A binder for this site on a sulfotransferase family protein from Bacillaceae faces a mixed surface. Aromatic and aliphatic side chains lie among charged ones, so the binder must cover greasy patches without stranding polar groups away from water. Every structure and outcome here is computed, and none is measured in the lab.

Target sequence: MYKDKTVIFIHIPKTGGTSLAEMIKKHYNPAEVQEVKFASINTIKKINENIKLVTGHHVFGHYQDTGPCVYVTMLRDPVERLISQYYYDKYVLKIDGIARYSLEEYAQLDYNVNLQTKYIAGGTVNVKQAISNLKTFAFFGITEMFSESLVLMEKTFGWKNSPYSKINVNEKKPKIETIPKETIEKIEKANFFDIQLYKWAKKHFEKRLRYNK

Starting binder: GLTEEEMIKLVEKQFEVAYHALFEAGKQGKLVYRINKPTIDRANDWVEEKGLEEEFKELRENYLALVNKL

A model of the two together, with the target as the first chain:
Amino acid sequence: MYKDKTVIFIHIPKTGGTSLAEMIKKHYNPAEVQEVKFASINTIKKINENIKLVTGHHVFGHYQDTGPCVYVTMLRDPVERLISQYYYDKYVLKIDGIARYSLEEYAQLDYNVNLQTKYIAGGTVNVKQAISNLKTFAFFGITEMFSESLVLMEKTFGWKNSPYSKINVNEKKPKIETIPKETIEKIEKANFFDIQLYKWAKKHFEKRLRYNK
Amino acid sequence: GLTEEEMIKLVEKQFEVAYHALFEAGKQGKLVYRINKPTIDRANDWVEEKGLEEEFKELRENYLALVNKL
């Protein structure tokens, strides 16, 4: 269905996008894949010729002169995504300045709030624009429904089913139920627009899943 | 202890996260810069100690360009 269109995968951090991108790449010749690194994204404004798949932490509409293209992304519960980023920054990357910050304080740093809305809206926190853009995507998945997301993506693109079994990649972070309710509510308030976006996206995804059963 | 390959990957990620945080910081740019500075200083020291300046040139230059706009 999208055979002659370049696929642009918007990899929103901590949404399981690495795993999804690896599954997508299995369907492409490596020479047709352009992976754009985080620190390079704002110096690379064009997709190289011959490229059929672009992956990276780029916003909707980032590239100039793309030719025919379609977008794909992966969305995650905004509270889970923020917690995942906090624990990754603090304990895996060992960002010393973050070590002094509680999860609640981390949630008030603007660079990680409403991030999914910003990516999908093309660089601004505009949830109406993000939903409008998302409606035009060839596919989007839901991290919490990863197996279902893979099946639907493969059906959408007409790809041969890849072997996928119960590979549960669990992050080493606290369960949300162990986090004080007051803290969760503050994270939710800070990510108000991502919560609206995710609620719409999950409802739409579940409807699509039922239709394709 | 991390292997040199594992350290290269870690340092790359530290620069990438610091870059993204600063790029997205808006009015919090100076705060975000200070949050990441100790880690980036150590990363730069490590790059220089290992003689990897050319391998990290793009990352370091892109990050410095954002810092210079503060």

The binder has 70 residues and three helices. Helix 1 runs past target Leu93, Phe38 and Tyr111, helix 2 meets the stretch from Ile95 to Tyr101, and helix 3 reaches Ala39 and Ser40. Each design mutates the running best, initially this starting binder.

## Design 1

Is Tyr19Pro/Glu24Arg predicted to improve binding? No, it is far worse. In helix 1, Tyr19 originally touches target Ala39, while Glu24 lies against target Tyr111 and pairs with Lys118. The variant cannot be placed reliably. Proline may disrupt the helix and arginine may repel Lys118, but their effects are not separated.

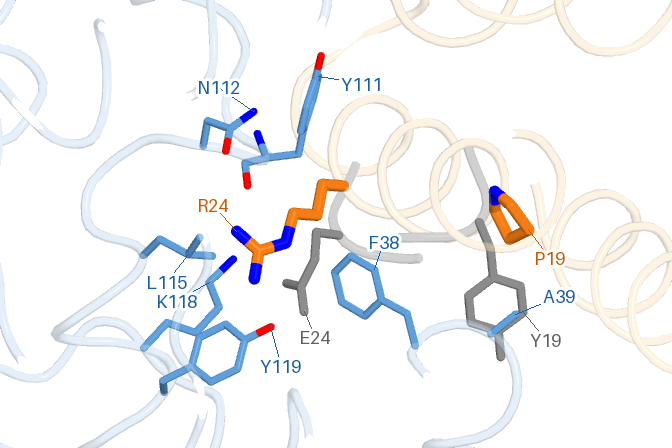
Tyr19Pro/Glu24Arg is laid onto the earlier pose, with old side chains gray, new ones orange, and target residues including Ala39 and Lys118 blue. Only one of the repeated predictions is pictured each time, with dashes for its possible hydrogen bonds; the text follows the consensus of the predictions, so the two can differ.

## Design 2

Is Leu10Val/Lys13Thr/Phe23Gln modelled as a stronger binder than the running best, or a weaker one? Much weaker. Leu10 and Lys13 in helix 1 rest on target Leu93, and Phe23 meets target Asn42. No dependable pose shows the replacements, though valine and threonine both branch near the backbone and may suit a helix poorly.

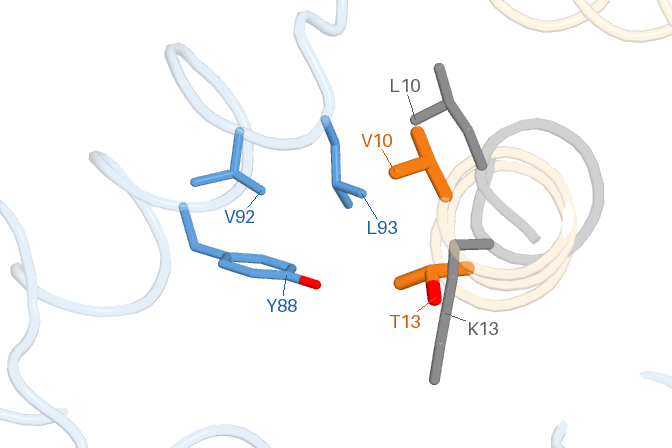
Leu10Val and Lys13Thr appear with target Tyr88, Val92 and Leu93.

## Design 3

Is the effect of Gln28Asp/Leu31Trp on predicted affinity enhancing, neutral or detrimental? Strongly detrimental. The binder's loop residue Gln28 hydrogen-bonds to the backbone of target Asp110, and Leu31 in helix 2 grazes target Tyr101 and Leu109. The new arrangement is uncertain. Aspartate could repel Asp110, or tryptophan could crowd its neighbours.

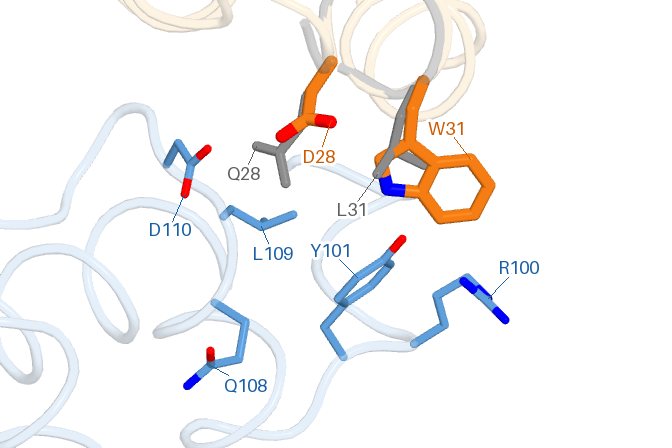
Gln28Asp/Leu31Trp is overlaid on the earlier pose beside target Tyr101, Leu109 and Asp110.

## Design 4

Should we expect better binding with Val17Ala/Leu31Lys? No, far worse. Alanine trims a helix 1 contact with target Leu93, while lysine brings charge to a position near target Leu109. Without a trustworthy pose or separate tests, neither can take the blame.

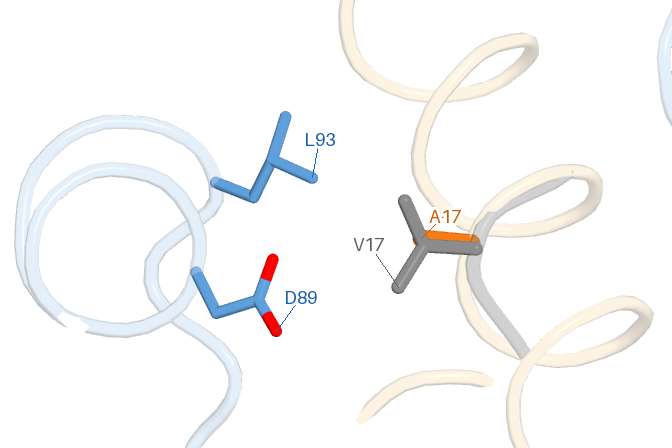
Val17Ala is superimposed on the earlier pose with target Asp89 and Leu93.

## Design 5

Does Tyr19Asn/Arg42Lys make a stronger or a weaker predicted binder? A weaker one. It removes the ring beside target Ala39 and shortens the helix 2 side chain that forms a salt bridge with target Asp96. Lysine keeps the charge, but the pose is too uncertain to tell whether that pairing survives.

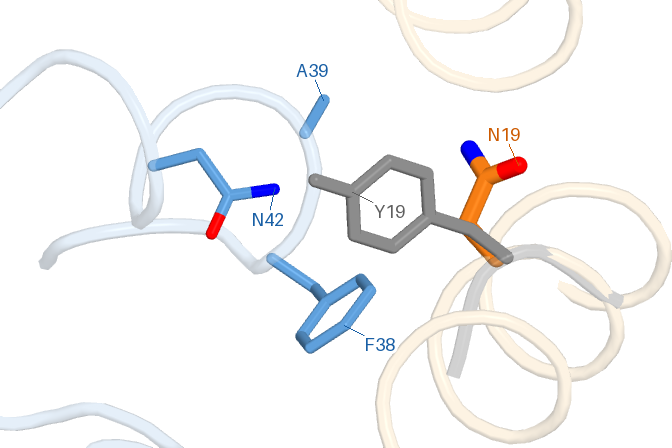
Tyr19Asn is shown with target Phe38, Ala39 and Asn42.

## Design 6

Does Gln14Arg/Glu16Leu raise, preserve or lower computed affinity? It lowers it sharply. In helix 1, Gln14 hydrogen-bonds to the backbone of target Leu93, and Glu16 leans on target Phe38. Disturbing either could matter, but the variant has no reliable placement. The starting binder remains the running best.

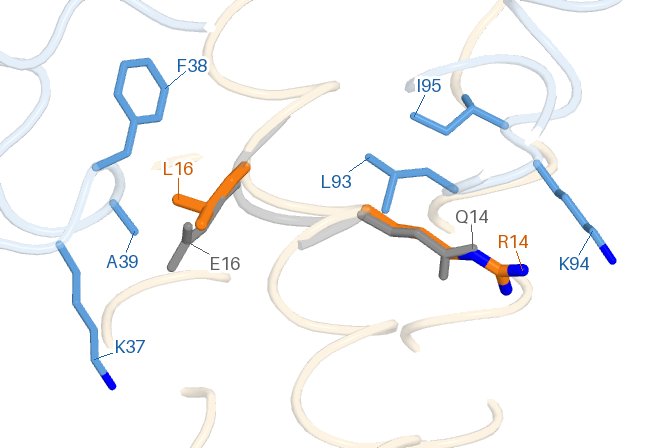
Gln14Arg/Glu16Leu appears with target Lys37, Phe38, Leu93 and Lys94.

## Design 7

Is binding predicted to be better with Asn36Tyr? Yes, far better. Asn36 in helix 2 only brushes target Ile95. Tyrosine settles against target Ile95 and Tyr111 and hydrogen-bonds to the latter, while binder Val17 also gains contact with Ile95. The ring probably fills a gap, with a polar partner available for its hydroxyl. This mutation is carried forward.

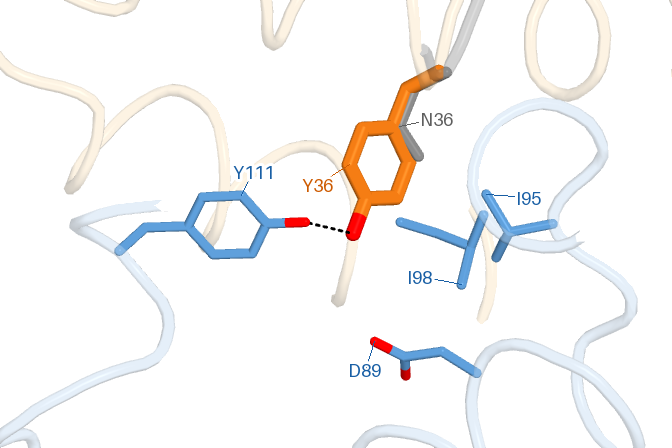
Asn36Tyr is shown among target Ile95, Ile98 and Tyr111.

## Design 8

Which describes Glu12Asp/Leu31Phe in the predictions, a stronger binder or a weaker one? A weaker one. Asp12 in helix 1 keeps the salt bridge to target Lys37, and Phe31 engages target Tyr101 and Leu109 more fully than leucine does. These contacts do not explain the decline.

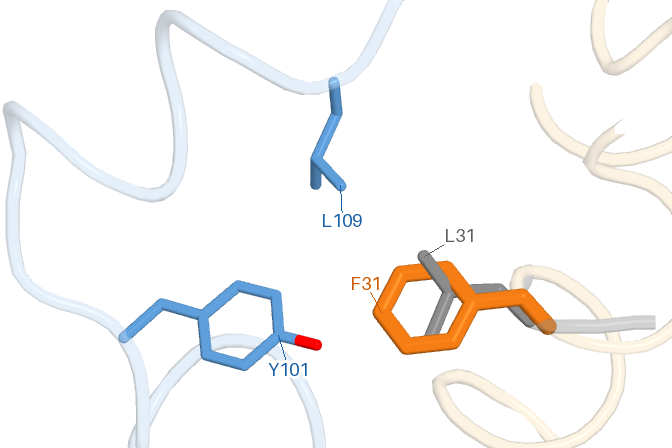
Leu31Phe is drawn beside target Tyr101 and Leu109.

## Design 9

Is His20Val enhancing, neutral or detrimental for modelled affinity? Detrimental. His20 in helix 1 spans target Phe38 and Leu115, whereas valine reaches only Phe38. Binder Glu16 also loses its hydrogen bonds to the backbone of target Phe38 and Ala39. Valine may be too short to cover this patch.

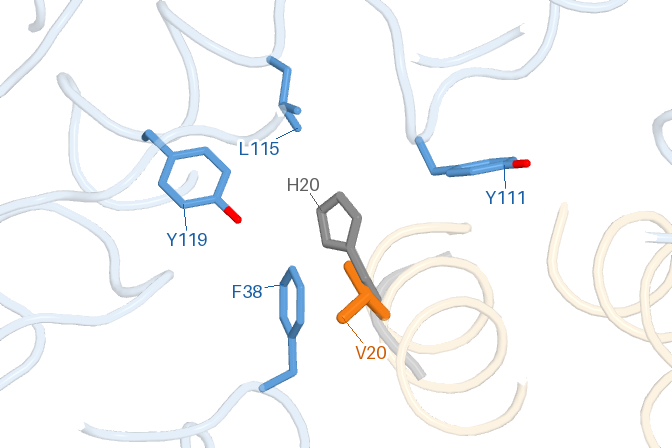
His20Val appears with target Phe38, Tyr111, Leu115 and Tyr119.

## Design 10

Does Val17Ala/Asp45Lys improve predicted binding? Yes, and both mutations join the running best. Val17 contacts target Leu93 and Ile95, but alanine merely skims Leu93, and binder Glu16 loses the same hydrogen bonds as in design 9. Position 45 in helix 2 has no lasting target contact before or after, so the contacts leave the gain unexplained. Alanine's acceptance here casts suspicion on Leu31Lys in design 4, although the backgrounds differ.

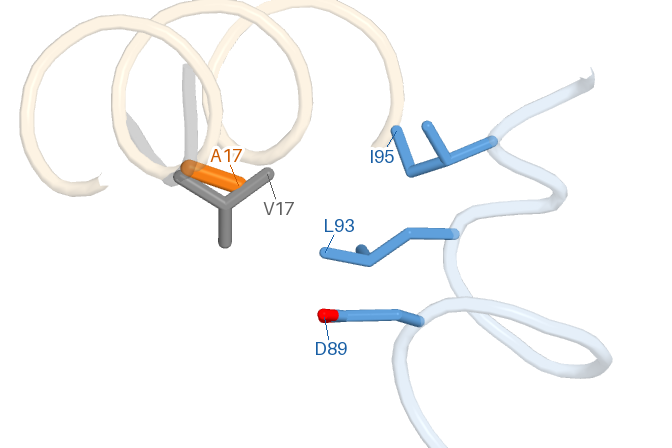
Val17Ala is shown with target Asp89, Leu93 and Ile95.

## Design 11

Is Leu31Ile/Ile35Arg expected to bind more strongly or more weakly? Far more weakly. Ile35 in helix 2 nestles among target Gly97, Ile98, Tyr101 and Leu109. Arginine keeps the backbone hydrogen bond to Gly97 and adds a bond to Tyr101, but gives up Ile98 and Leu109 and approaches the like-charged target Arg100. Binder position 31 also loses Leu109, and binder Tyr36 stops packing against target Tyr111. Lost hydrophobic contact and repulsion may both contribute.

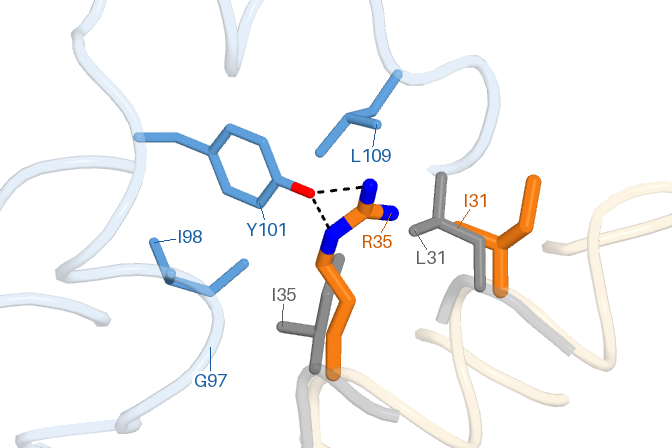
Leu31Ile/Ile35Arg appears with target Gly97, Ile98, Tyr101 and Leu109.

## Design 12

Would you class Lys13Leu as enhancing, neutral or detrimental for predicted affinity? Neutral, and it is not kept. Both side chains lie against target Leu93, suggesting that lysine's carbon chain already does what leucine can. Binder Glu16 regains its hydrogen bonds to the target backbone without evident benefit.

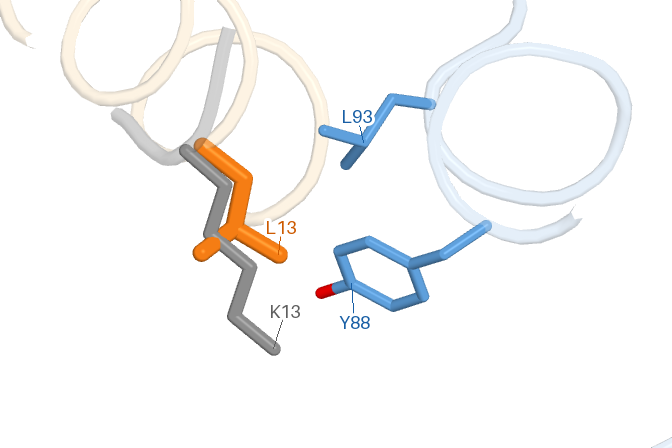
Lys13Leu is drawn with target Tyr88 and Leu93.

## Design 13

Is the binder modelled to bind better with Tyr19Asn/His20Met/Glu24Phe? Yes, and all three are carried forward. Phe24 trades the salt bridge for broad contact with target Val59, Tyr111, Leu115, Lys118 and Tyr119. Met20 keeps target Phe38 and exchanges Leu115 for Pro13. Asn19 also keeps Phe38, but loses tyrosine's contacts with target Ala39 and Asn42. Wider hydrophobic coverage plausibly outweighs the losses, though no single mutation can be credited.

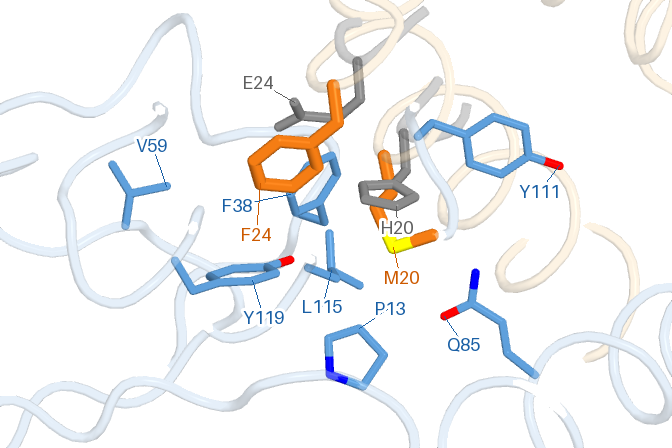
His20Met and Glu24Phe are shown with target Pro13, Phe38, Val59, Leu115 and Tyr119.

## Design 14

Is Glu12Ser/Lys13Arg a stronger or a weaker predicted binder? Neither; it is about equivalent, and the running best stands. Serine gives up the salt bridge to target Lys37, while arginine, like lysine, only grazes target Tyr88 and Leu93. Both positions seem peripheral.

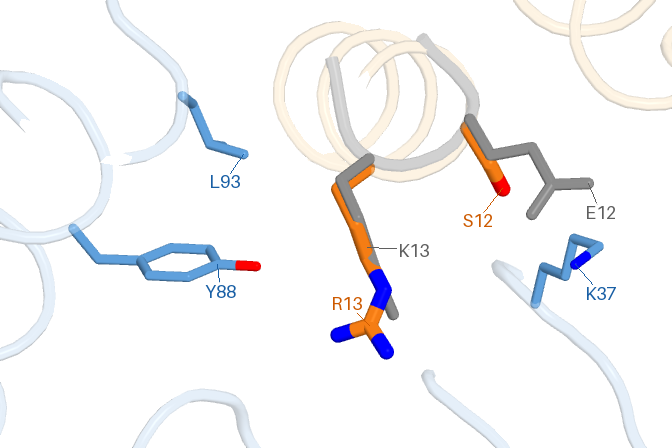
Glu12Ser/Lys13Arg appears with target Lys37, Tyr88 and Leu93.

## Design 15

Does Gln14Asn/Phe24Tyr/Ala25Phe enhance, preserve or reduce computed affinity? It reduces it greatly. The shorter Asn14 loses the hydrogen bond to target Leu93. Tyr24 retains target Val59 and Tyr119 and gains Phe38, but leaves Tyr111, Leu115 and Lys118, perhaps to accommodate its hydroxyl. Phe25, like alanine, hardly reaches the target. Any of these helix 1 mutations could contribute.

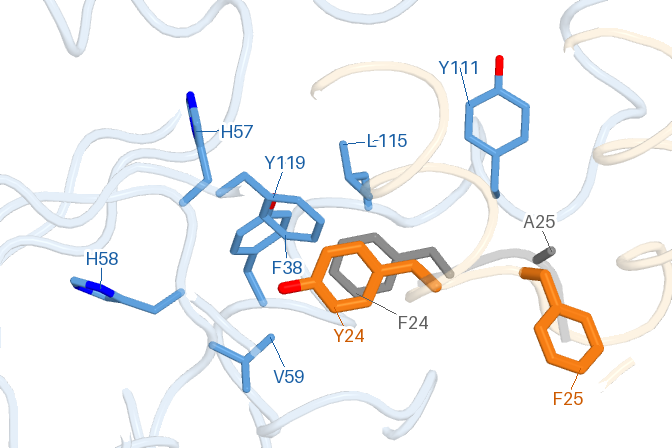
Phe24Tyr and Ala25Phe are drawn with target Phe38, Val59, Tyr111 and Tyr119.

## What the predictions favor

The overall best is design 13, which carries Val17Ala/Tyr19Asn/His20Met/Glu24Phe/Asn36Tyr/Asp45Lys. It has a confidently modelled interface and is predicted to bind far better than the start.

Its sequence: GLTEEEMIKLVEKQFEAANMALFFAGKQGKLVYRIYKPTIDRANKWVEEKGLEEEFKELRENYLALVNKL

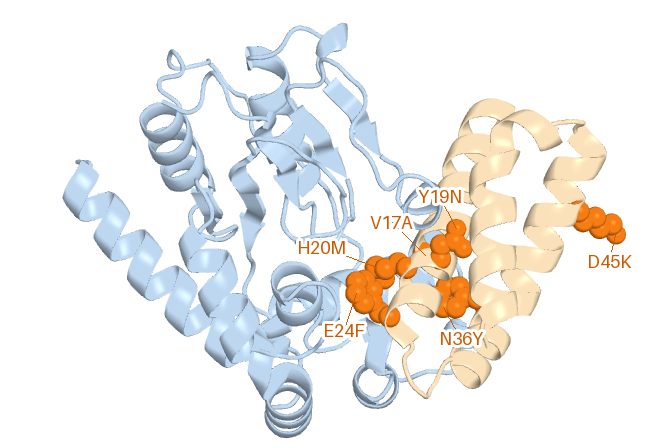
The final complex shows the target in pale blue and the binder in pale orange, with mutated side chains as orange spheres.

The predictions favor hydrophobic coverage around target Tyr111, supported by well-placed polar contacts. The clearest preference is tyrosine at binder position 36, which supplies both. Grouped mutations also point to phenylalanine at 24, methionine at 20, isoleucine at 35 and leucine at 31. Around these, the best design keeps Leu10 against target Leu93, Gln14 and Gln28 bonded to the target backbone, and Arg42 paired with target Asp96. Binder positions 12 and 13 allow some variety, and 17 can be small.

The predictions disfavor valine at binder position 20. Less certainly, they argue against proline within helix 1, positive charge at 24, 31 or 35, and an acid at 28, beside target Asp110.